# Reading a nanobody interface on an integron gene cassette protein

A phenylalanine on one strand of the target sits beneath a whole cluster of binder side chains, and much of this interface is arranged around it. The target is an integron gene cassette protein from Erythrobacter, possibly one domain of it, and the binder is a nanobody. Structures and outcomes alike are computed, not measured, so real binding may differ.

Target sequence: MADYLGKQLKSDEMIDLLETHALEVVYHFDHFHEGAPDEYRITDASAGFEMLLDESQKVRTVFCYVSAEGGISAIDPAIVGVPFLHSIAEVEATGRTMECEFSSKEGIEFLGRELSWAKLTFGARAWHYEFENAALRKVTLMEGWSAP

Starting nanobody: EVQLVESGGGLVEAGGSLRLSCVASGLTLSNWNLAWFRQVPGQEREFVSHISRKGGYRYYADSVKGRFTISRDNAKNAMYLQMNELKPDDTAVYYCAALEGFFTGHIYILFEVFWGQGTQVTVSS

Structure prediction before any mutation:
Amino acid sequence: MADYLGKQLKSDEMIDLLETHALEVVYHFDHFHEGAPDEYRITDASAGFEMLLDESQKVRTVFCYVSAEGGISAIDPAIVGVPFLHSIAEVEATGRTMECEFSSKEGIEFLGRELSWAKLTFGARAWHYEFENAALRKVTLMEGWSAP
Amino acid sequence: EVQLVESGGGLVEAGGSLRLSCVASGLTLSNWNLAWFRQVPGQEREFVSHISRKGGYRYYADSVKGRFTISRDNAKNAMYLQMNELKPDDTAVYYCAALEGFFTGHIYILFEVFWGQGTQVTVSS
């Protein structure tokens, strides 16, 4: 999955993925959005991933579901292309080995759930690890992401 | 000592309108993605609307599209929810939230969230 970051929707790699997995690109906008960039979404519920593409139809985000949720199956770790790390401490240690930026946050309360995350940042790319009850829940692969 | 305070809830007849307000202290709301959620007792809190930090992109739950409008006023450090054509099914406690991350109601990356304490909206038939 990591190899798809930055790919154009019309690229050979993306066309092959869409055809092989019979995936649809969903164009998402709200009629109240004036001047808003287009958002494109790809979901493979059986393979356990989703993709967001920017207004230029470039893959910017890949969500890899480690646990099944919302009708999306758990992803096979072998296809993700980054290590599955099981704690914030493991992500921090990995960041030291890779000599990249590390950040984290704990104690996030959302919809009755307590979440935490750790993120490794290297250049324009980042790997985001989300935890619930000290268990890895989701790995998100990002390119060109700018937090507010 | 971040605080989000909702106001403007109350009792209204079906078909009526309300405007909810959310005012922040300890945060500059122009730097945050903003959302409204609602909760009926015994049910999970559900997404209502989101306005993005960049570009002012507005997202709505299908149940409220065309009836509700989210907006922000950065000068007042406030966000609003205009609720028109209210139905009994809109009865809930409404919460504002300030979010860091990407949130579209179905897919999100959540770095941080702050919640308000809620305001009751009751729609009578």
């Amino acid at each position: 999955m990591a190899d798809y970051l930055g790919k154009q929707l019309k690229s050979d790699e993306m066309i092959d993925l869409l055809e092989t997995h019979a995936l649809e690109v969903v164009y998402h906008f709200d009629h109240f959005h004036e001047g808003a960039p287009d958002e494109y979404r790809i979901t493979d519920a059986s393979a356990g991933f989703e993709m967001l593409l920017d207004e230029s139809q470039k893959v910017r985000t890949v969500f890899c579901y480690v646990s099944a949720e919302g009708g999306i199956s758990a992803i096979d770790p072998a296809i993700v292309g980054v290590p599955f790390l099981h704690s914030i401490a493991e992500v921090e240690a990995t960041g030291r080995t890779m000599e990249c930026e590390f950040s984290s946050k704990e104690g996030i309360e959302f919809l009755g759930r307590e979440l935490s995350w750790a993120k490794l940042t290297f250049g324009a790319r980042a790997w985001h690890y989300e935890f619930e009850n000290a268990a890895l829940r989701k790995v998100t692969l990002m390119e060109g992401w700018s937090a507010p | 000592e971040v605080q989000l305070v909702e106001s403007g809830g109350g009792l209204v007849e079906a078909g009526g309108s309300l405007r909810l307000s959310c005012v922040a202290s300890g945060l500059t709301l122009s730097n945050w993605n903003l959302a409204w959620f609602r909760q009926v007792p015994g049910q999970e809190r559900e997404f209502v609307s989101h306005i993005s930090r960049k570009g002012g992109y507005r997202y709505y739950a299908d149940s409220v599209k065309g009836r509700f409008t989210i907006s922000r006023d950065n000068a007042k450090n406030a966000m609003y929810l205009q609720m028109n054509e209210l139905k009994p099914d809109d009865t809930a406690v409404y919460y504002c939230a300030a979010l860091e991350g990407f949130f579209t109601g179905h897919i999100y990356i959540l770095f941080e969230v702050f919640w308000g304490q809620g305001t009751q909206v009751t729609v009578s038939s």

Numbering runs sequentially along each chain, not by an antibody scheme. The phenylalanine is the target's F110. The starting nanobody is the first working design, and each mutant is compared with the working design of the moment.

## CDR3 against F110 and W117

Problem: Four substitutions enter CDR3 together: G101→S, Y108→F, L110→T and F111→N. Does the mutant keep its hold?

Solution: No, computed binding goes far down, and the starting nanobody remains the working design. There, Y108 and L110 both pack on the target's F110, with L110 also touching I108. F111 lies against the target's W117, H128 and A147, and its backbone hydrogen-bonds to W117. The mutant has no reliable predicted placement, so its new contacts can't be read. Putting polar N and T where F and L met apolar surface is a likely cause, though the four changes can't be separated.

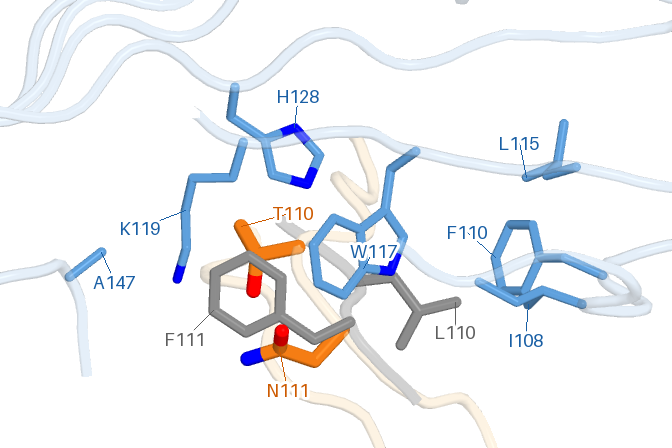
Close-up of F111→N and L110→T, with the old side chains gray, the new ones orange and the target's residues, including F110, W117 and H128, blue. Throughout, dashed lines are the polar contacts of just the one model drawn; the description keeps to bonds found in a majority of the models.

Problem: G55→R in CDR2 is combined with F102→Y, T104→P and L110→V in CDR3. What happens to the score?

Solution: The mutant is superior by the computed score and becomes the working design, so all four substitutions carry forward. Y102 still packs on the target's W145 but leaves L52. V110 keeps F110 and gives up I108, while P104 makes only marginal contact and R55 none. Elsewhere, the binder's R58 now reaches the target's E34 and Y59 reaches A36, while I109 lets go of W145. These small exchanges don't show which substitution helps.

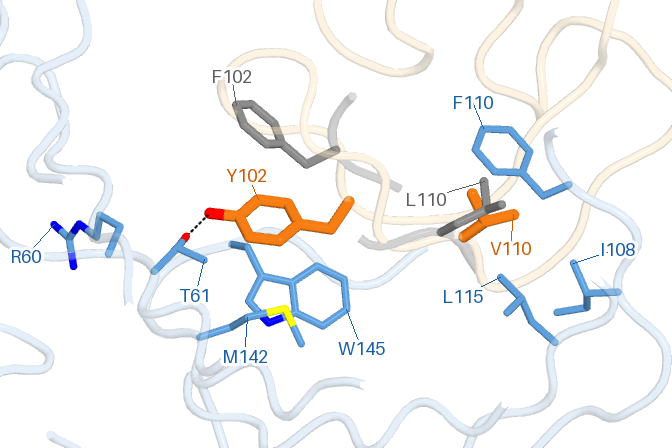
Close-up of F102→Y and L110→V, with the target's F110, I108, T61 and W145 among the residues drawn.

Problem: E100→N, V110→I, F111→G and E112→D all fall in CDR3. Can the loop absorb them?

Solution: Predicted binding drops by a large margin, and the working design stays as it was. In it, E100 packs on the target's P148, V110 on F110, and E112 forms a salt bridge with K105. F111 covers W117, H128 and W145. The mutant can't be placed with confidence. G has no side chain to cover those three residues, which probably matters, but the set was tested only as a whole.

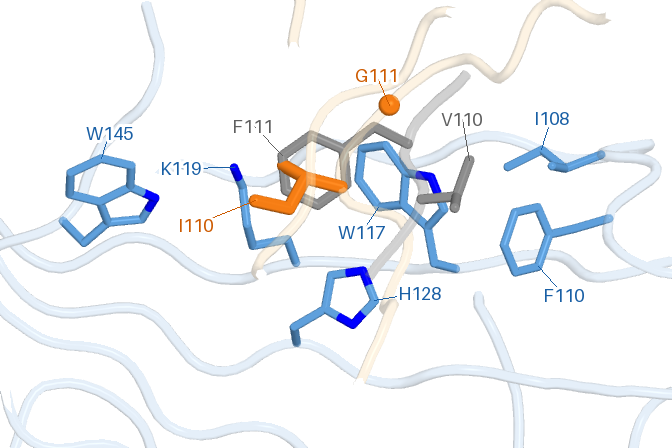
Close-up of F111→G and V110→I, with the target's F110, W117, H128 and W145 among the residues drawn.

Problem: Two CDR2 substitutions, R53→F and Y59→L, join two in CDR3, Y102→N and F111→W. Is this mutant better or worse?

Solution: It is far inferior by the computed score, so nothing is carried forward. In the working design, Y59 packs on the target's A36, Y102 on W145, and F111 on W117, H128 and W145, while R53 makes only slight contact with A147 and P148. No trustworthy pose shows what replaces these contacts. W is bulkier than F and may fit poorly at 111, but with four changes at once that is only a possibility.

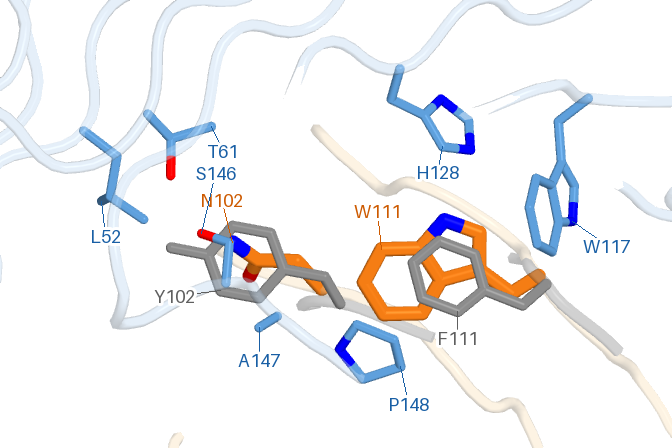
Close-up of F111→W and Y102→N, with the target's W117, H128, T61 and P148 among the residues drawn.

Problem: L29→F in CDR1, R58→K in CDR2, and I107→T and F111→Y in CDR3 are made together. Which way does the score move?

Solution: Hardly at all: computed binding holds level, and the working design is kept. Y111 preserves every contact of F111, including the backbone hydrogen bond to the target's W117. K58 still packs on E34 but loses the salt bridge R58 had. T107 trades packing on R41 for a hydrogen bond to it and stays on F63. Position 29 touches nothing in either version. Y retains the aromatic ring of F, which may be why 111 accepts it here.

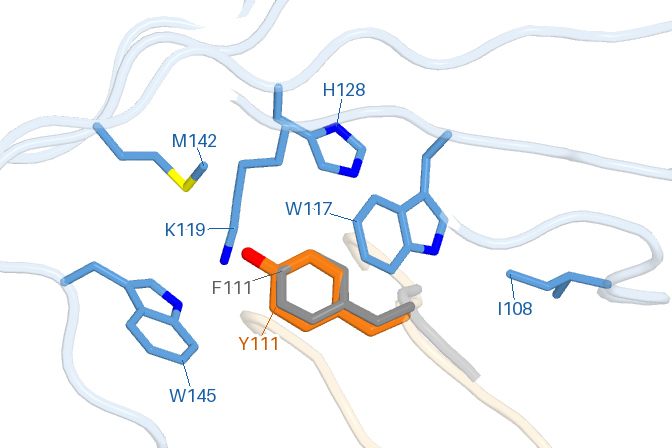
Close-up of F111→Y, with the target's W117, K119, H128 and W145 among the residues drawn.

## Position 108 and CDR1

Problem: A single substitution, Y108→W, exchanges one aromatic residue of CDR3 for a larger one. Does size matter here?

Solution: Computed binding goes up, and W108 joins the working design. Both Y108 and W108 pack on the target's F110, so the partner is unchanged. The one loss is elsewhere, where R58 no longer packs on E34. The larger ring system of W probably offers F110 more apolar surface. As the only change, Y108→W can be credited with the gain.

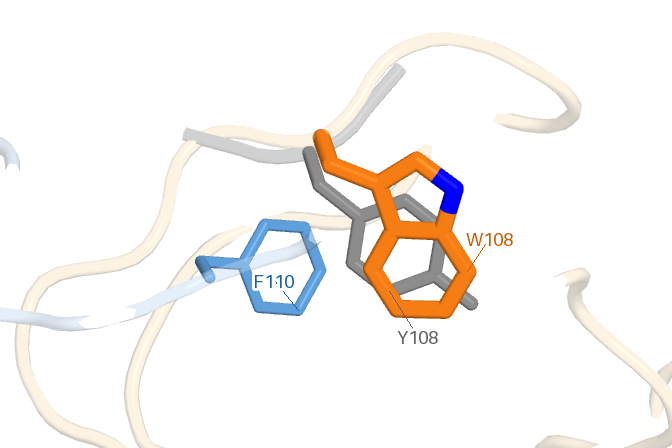
Close-up of Y108→W beside the target's F110.

Problem: N33→D, in CDR1, puts a negative charge where there was a neutral side chain. What does the mutant score?

Solution: It is superior by the computed score, and D33 is carried into the working design. Neither N33 nor D33 touches the target. The visible changes are at a distance: the backbone of R55 now pairs with that of the target's P148, and the backbone of G105 hydrogen-bonds to E39 and R41. The gain belongs to this substitution, but the contacts don't reveal how it works.

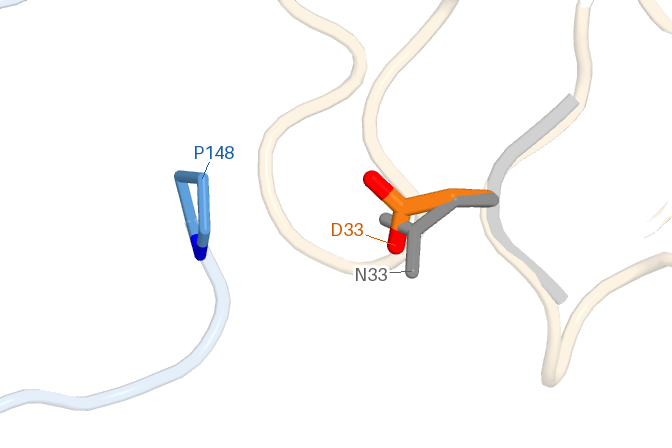
Close-up of N33→D, with the target's P148 drawn.

## CDR2 and the flanks of CDR3

Problem: R58→K and Y59→K in CDR2 are paired with L99→T and F111→Y in CDR3. Does the working design improve?

Solution: No, its predicted binding falls a long way, and it stays unchanged. K58 keeps both the packing and the salt bridge with the target's E34, and Y111 keeps W117 and H128 while adding K119. The losses are at the other two sites. Y59 packs on H33 and A36, whereas K59 barely grazes D30, and T99 no longer reaches F110 as L99 did. Losing apolar surface at 59 and 99 is the likelier explanation, but the two aren't tested apart.

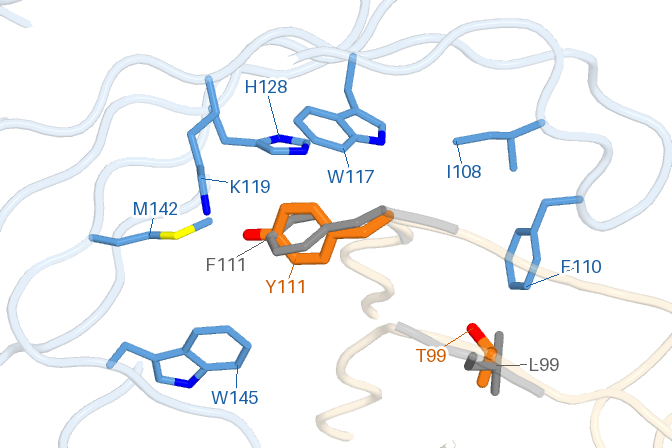
Close-up of F111→Y and L99→T, with the target's F110, W117, K119 and H128 among the residues drawn.

Problem: F103→R is made alone in CDR3. Can an apolar ring give way to a positive charge?

Solution: Computed binding goes down, so F103 is retained. Neither side chain has a firm contact with the target, yet three other contacts disappear: L99 with F110, V110 with I108, and the backbone hydrogen bond from G105 to R41. The damage seems indirect, and the contacts don't explain how it arises.

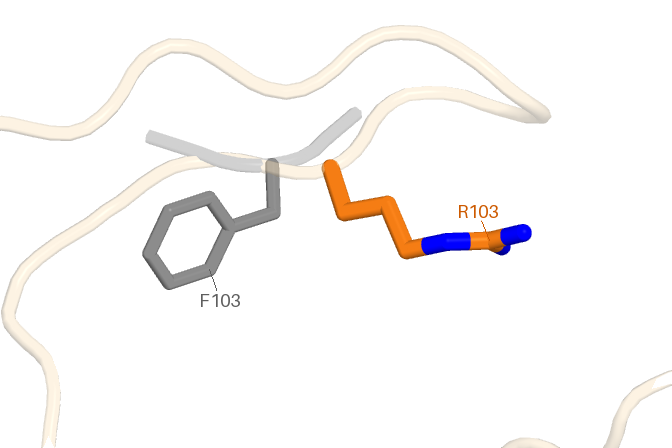
Close-up of F103→R, where no target residue is near enough to be drawn.

Problem: R58→Y in CDR2 comes with G105→Y, I107→L and W108→M in CDR3. How does the mutant compare?

Solution: It is inferior by a wide computed margin, and the working design stands. L107 still packs on the target's F63, and M108 on F110. R58, however, loses its packing and salt bridge with E34, and Y58 only brushes H33. Y105 packs on H28 and E39 but gives up the backbone hydrogen bonds of G105 to E39 and R41. R45 also leaves L111, and S52 leaves P148. Y has no positive charge to pair with E34, which may be part of the cause.

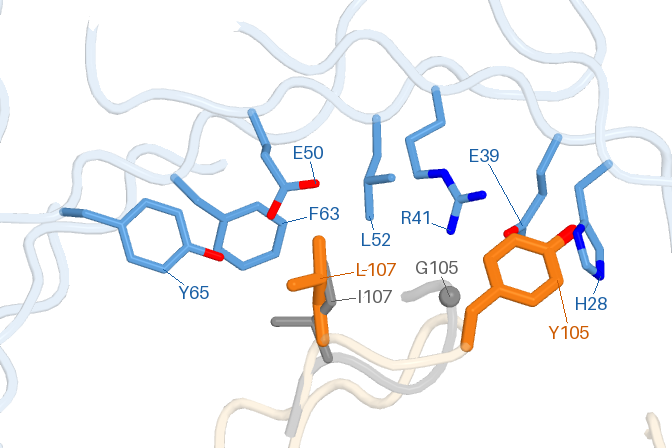
Close-up of G105→Y and I107→L, with the target's E39, R41, H28 and F63 among the residues drawn.

Problem: CDR2 takes K54→S, R55→D and Y59→E, while CDR3 takes I107→W. Where does this leave the score?

Solution: Far lower, as computed, so none of the four is kept. The predicted pose shifts. The backbone pairings of 54 and 55 with the target's P148 vanish, as do R55's packing on P148, Y59's contacts with H33 and A36, and those of R45 and S52. W107 moves from F63 to F110. Y57 gains H33, E100 gains P148 and F111 gains A147, without making up the difference. With the whole binder displaced, no single substitution can be blamed.

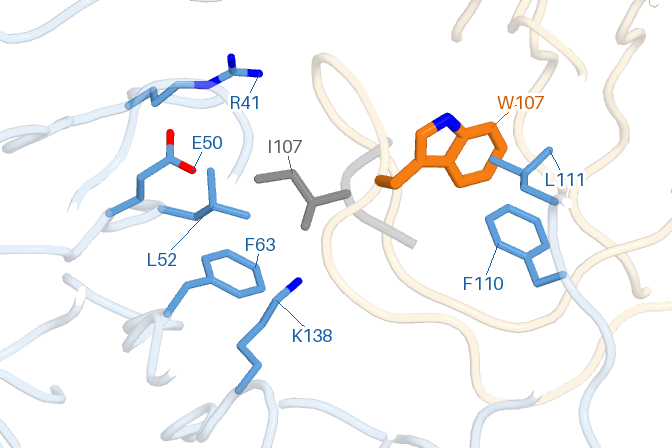
Close-up of I107→W, with the target's F63, F110, L111 and R41 among the residues drawn.

## From the T61 strand to the G35 loop

Problem: Y102→E, H106→G, V110→I and V113→A are spread along CDR3. Is the sum a gain or a loss?

Solution: A loss: the mutant is inferior by the computed score, and the working design is unchanged. I110 packs on the target's I108 and F110 just as V110 does, and G106 adds only a faint touch on E39. E102 keeps W145 but drops M142 and both the packing and the hydrogen bond with T61. A113 loses F110, probably because its side chain is smaller than V's. F103 gains P148. How much each change costs is unresolved.

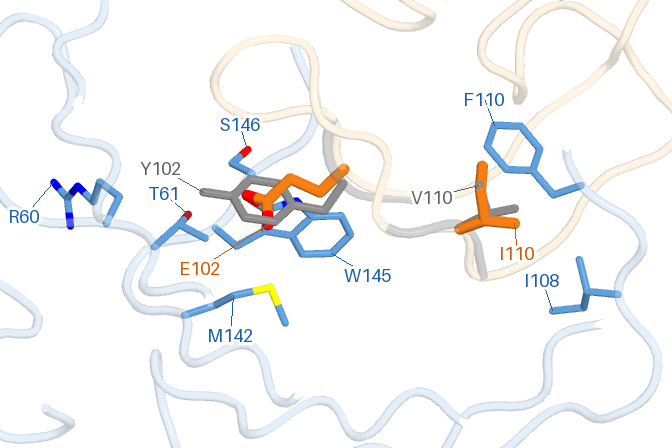
Close-up of Y102→E and V110→I, with the target's T61, F110, M142 and W145 among the residues drawn.

Problem: Y57→H in CDR2 accompanies G105→K, V110→I and F111→W in CDR3. What is the result?

Solution: Predicted binding goes sharply down, and the substitutions are dropped. H57 gains a hydrogen bond to the backbone of the target's G35 but leaves P37 and P148. I110 keeps its packing and adds a backbone hydrogen bond to W117. W111 trades H128 for W145. K105 packs on R41, but the backbone hydrogen bonds to E39 and R41 are gone, as are the contacts of S52, K54 and R55 with P148. Setting K beside R41 brings like charges together, a plausible but unisolated penalty.

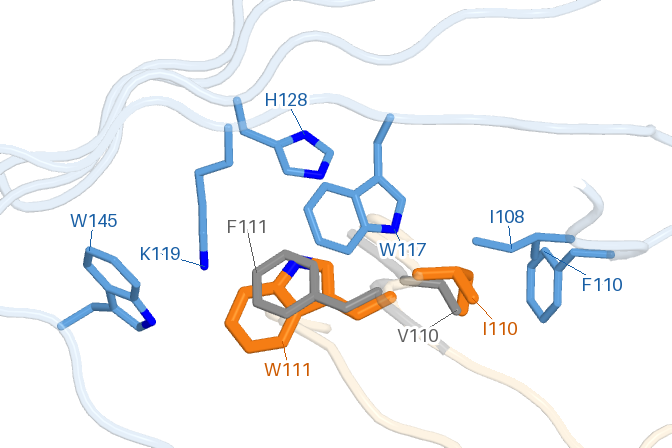
Close-up of F111→W and V110→I, with the target's F110, W117, H128 and W145 among the residues drawn.

Problem: Y57→D in CDR2 is joined by Y102→L, V110→G and V113→A in CDR3. Does the interface survive?

Solution: Not by computation: the score falls heavily, and the working design is kept. There, Y57 packs on the target's G35, A36, P37 and P148, Y102 on T61, M142 and W145, V110 on I108 and F110, and V113 on F110. The mutant's pose is too uncertain to interpret. All four new side chains are smaller, so lost contact surface is a reasonable suspicion, shared among them.

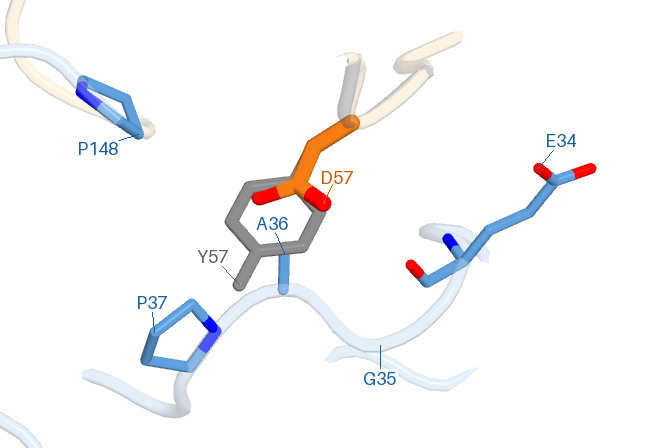
Close-up of Y57→D, the mutant laid onto the earlier design's pose, with the target's E34, G35, A36, P37 and P148 drawn.

Problem: R58→K in CDR2 is tried with Y102→E, P104→T and I107→T in CDR3. Do more polar side chains serve the loop?

Solution: Computed binding goes down, and the working design remains. Yet new polar contacts abound: E102 forms a salt bridge with the target's R60, T104 hydrogen-bonds to E50, Y65 and, through its backbone, R41, and T107 bonds to E69. K58 holds E34, while F103 and H106 also gain partners. In exchange, P104's contact with L52, I107's with F63, L99's with F110 and G105's backbone hydrogen bonds are lost. The new polar contacts apparently don't repay those losses.

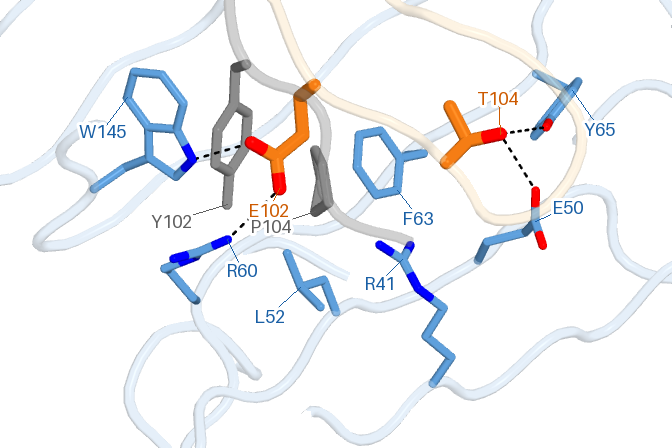
Close-up of P104→T and Y102→E, the old binder laid onto the new pose, with the target's R41, E50, R60 and Y65 among the residues drawn.

## Single positions in CDR3

Problem: W108→V is made alone. Will a small apolar side chain do at this position?

Solution: The mutant is inferior by the computed score, so W108 stays. W108 packs on the target's F110, while V108 only skims K138. L99 also leaves F110, S52 loses its hydrogen bond to the backbone of P148, and Y102 swaps M142 for L52. E112 now packs on K105. V is apolar but small and has no ring, so it probably can't cover F110 as W does.

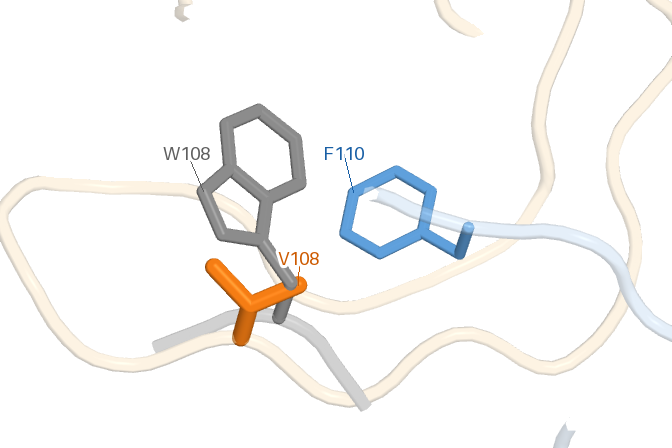
Close-up of W108→V beside the target's F110.

Problem: E112→D shortens an acidic side chain and keeps its charge. Does length count?

Solution: Barely, if at all: computed binding is level, and E112 is retained. Both acids form a salt bridge with the target's K105, and D112 also packs on it. V110 loses I108. The shared negative charge is the likely reason the two are equivalent.

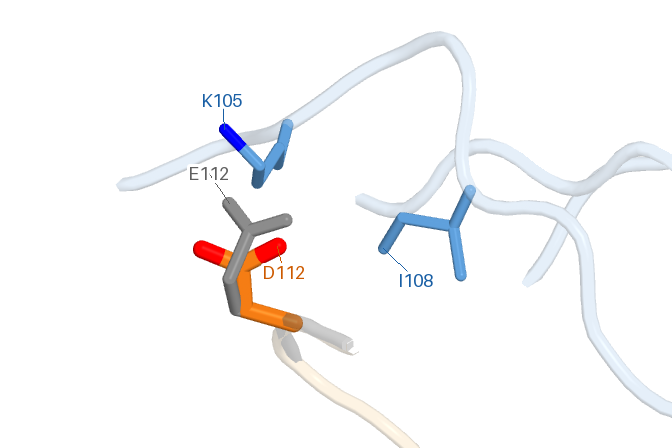
Close-up of E112→D, with the target's K105 and I108 drawn.

Problem: Y102→N replaces an aromatic side chain with a smaller polar one. Is the ring needed?

Solution: Apparently not, since the computed score stays about even, and the working design keeps Y102. N102 loses the hydrogen bond and packing with the target's T61 but still packs on M142 and W145. Those two remaining contacts may be enough.

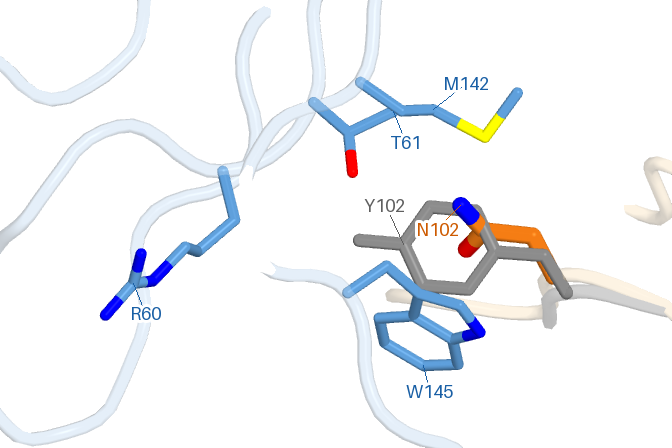
Close-up of Y102→N, with the target's R60, T61, M142 and W145 drawn.

The best design overall is the working design with R55, Y102, P104, V110, W108 and D33, and it is far superior to the starting nanobody by the computed score.

Best design: EVQLVESGGGLVEAGGSLRLSCVASGLTLSNWDLAWFRQVPGQEREFVSHISRKRGYRYYADSVKGRFTISRDNAKNAMYLQMNELKPDDTAVYYCAALEGYFPGHIWIVFEVFWGQGTQVTVSS

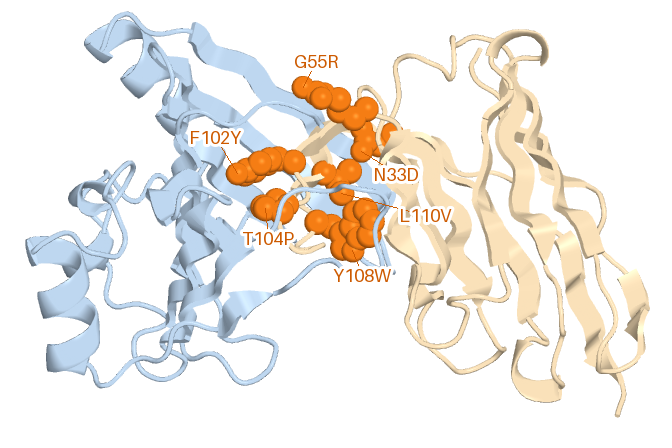
The whole final complex, target pale blue and binder pale orange, with the side chains that differ from the start as orange spheres.

## What this target wants from a binder

The predictions favor a broad apolar cover over the target's F110. Position 108 is the clearest case: W beats Y and V loses to W, each tested alone. L99, V110 and V113 share this surface. T at 99, G at 110 and A at 113 appear only in losing groups, so avoiding them is sensible but unproven. I at 110 keeps V's packing, though it was never tried alone.

At 111, the predictions favor F, with Y a possible stand-in, beside the target's W117 and H128. N, G and W all belong to mutants that fall far, always in company. At 112 an acid suits K105, and E and D score alike. Position 102 is more tolerant, since N matches Y.

In CDR2, a positive charge at 58 suits the target's E34, and K can largely replace R. Y at 57 and 59 covers the G35 loop and H33, and every replacement tried there sits in a losing group. Contacts from 52 to 55 with P148 also look worth keeping. G105 offers backbone hydrogen bonds to E39 and R41 that Y and K lose, again in mixed company.

Two lessons come from positions without firm contacts: D is favored at 33, and R is best avoided at 103. Position 107 stays open, because T appears in both a level mutant and a losing one. Overall, the predictions favor keeping apolar cover and matched charges over collecting new polar contacts.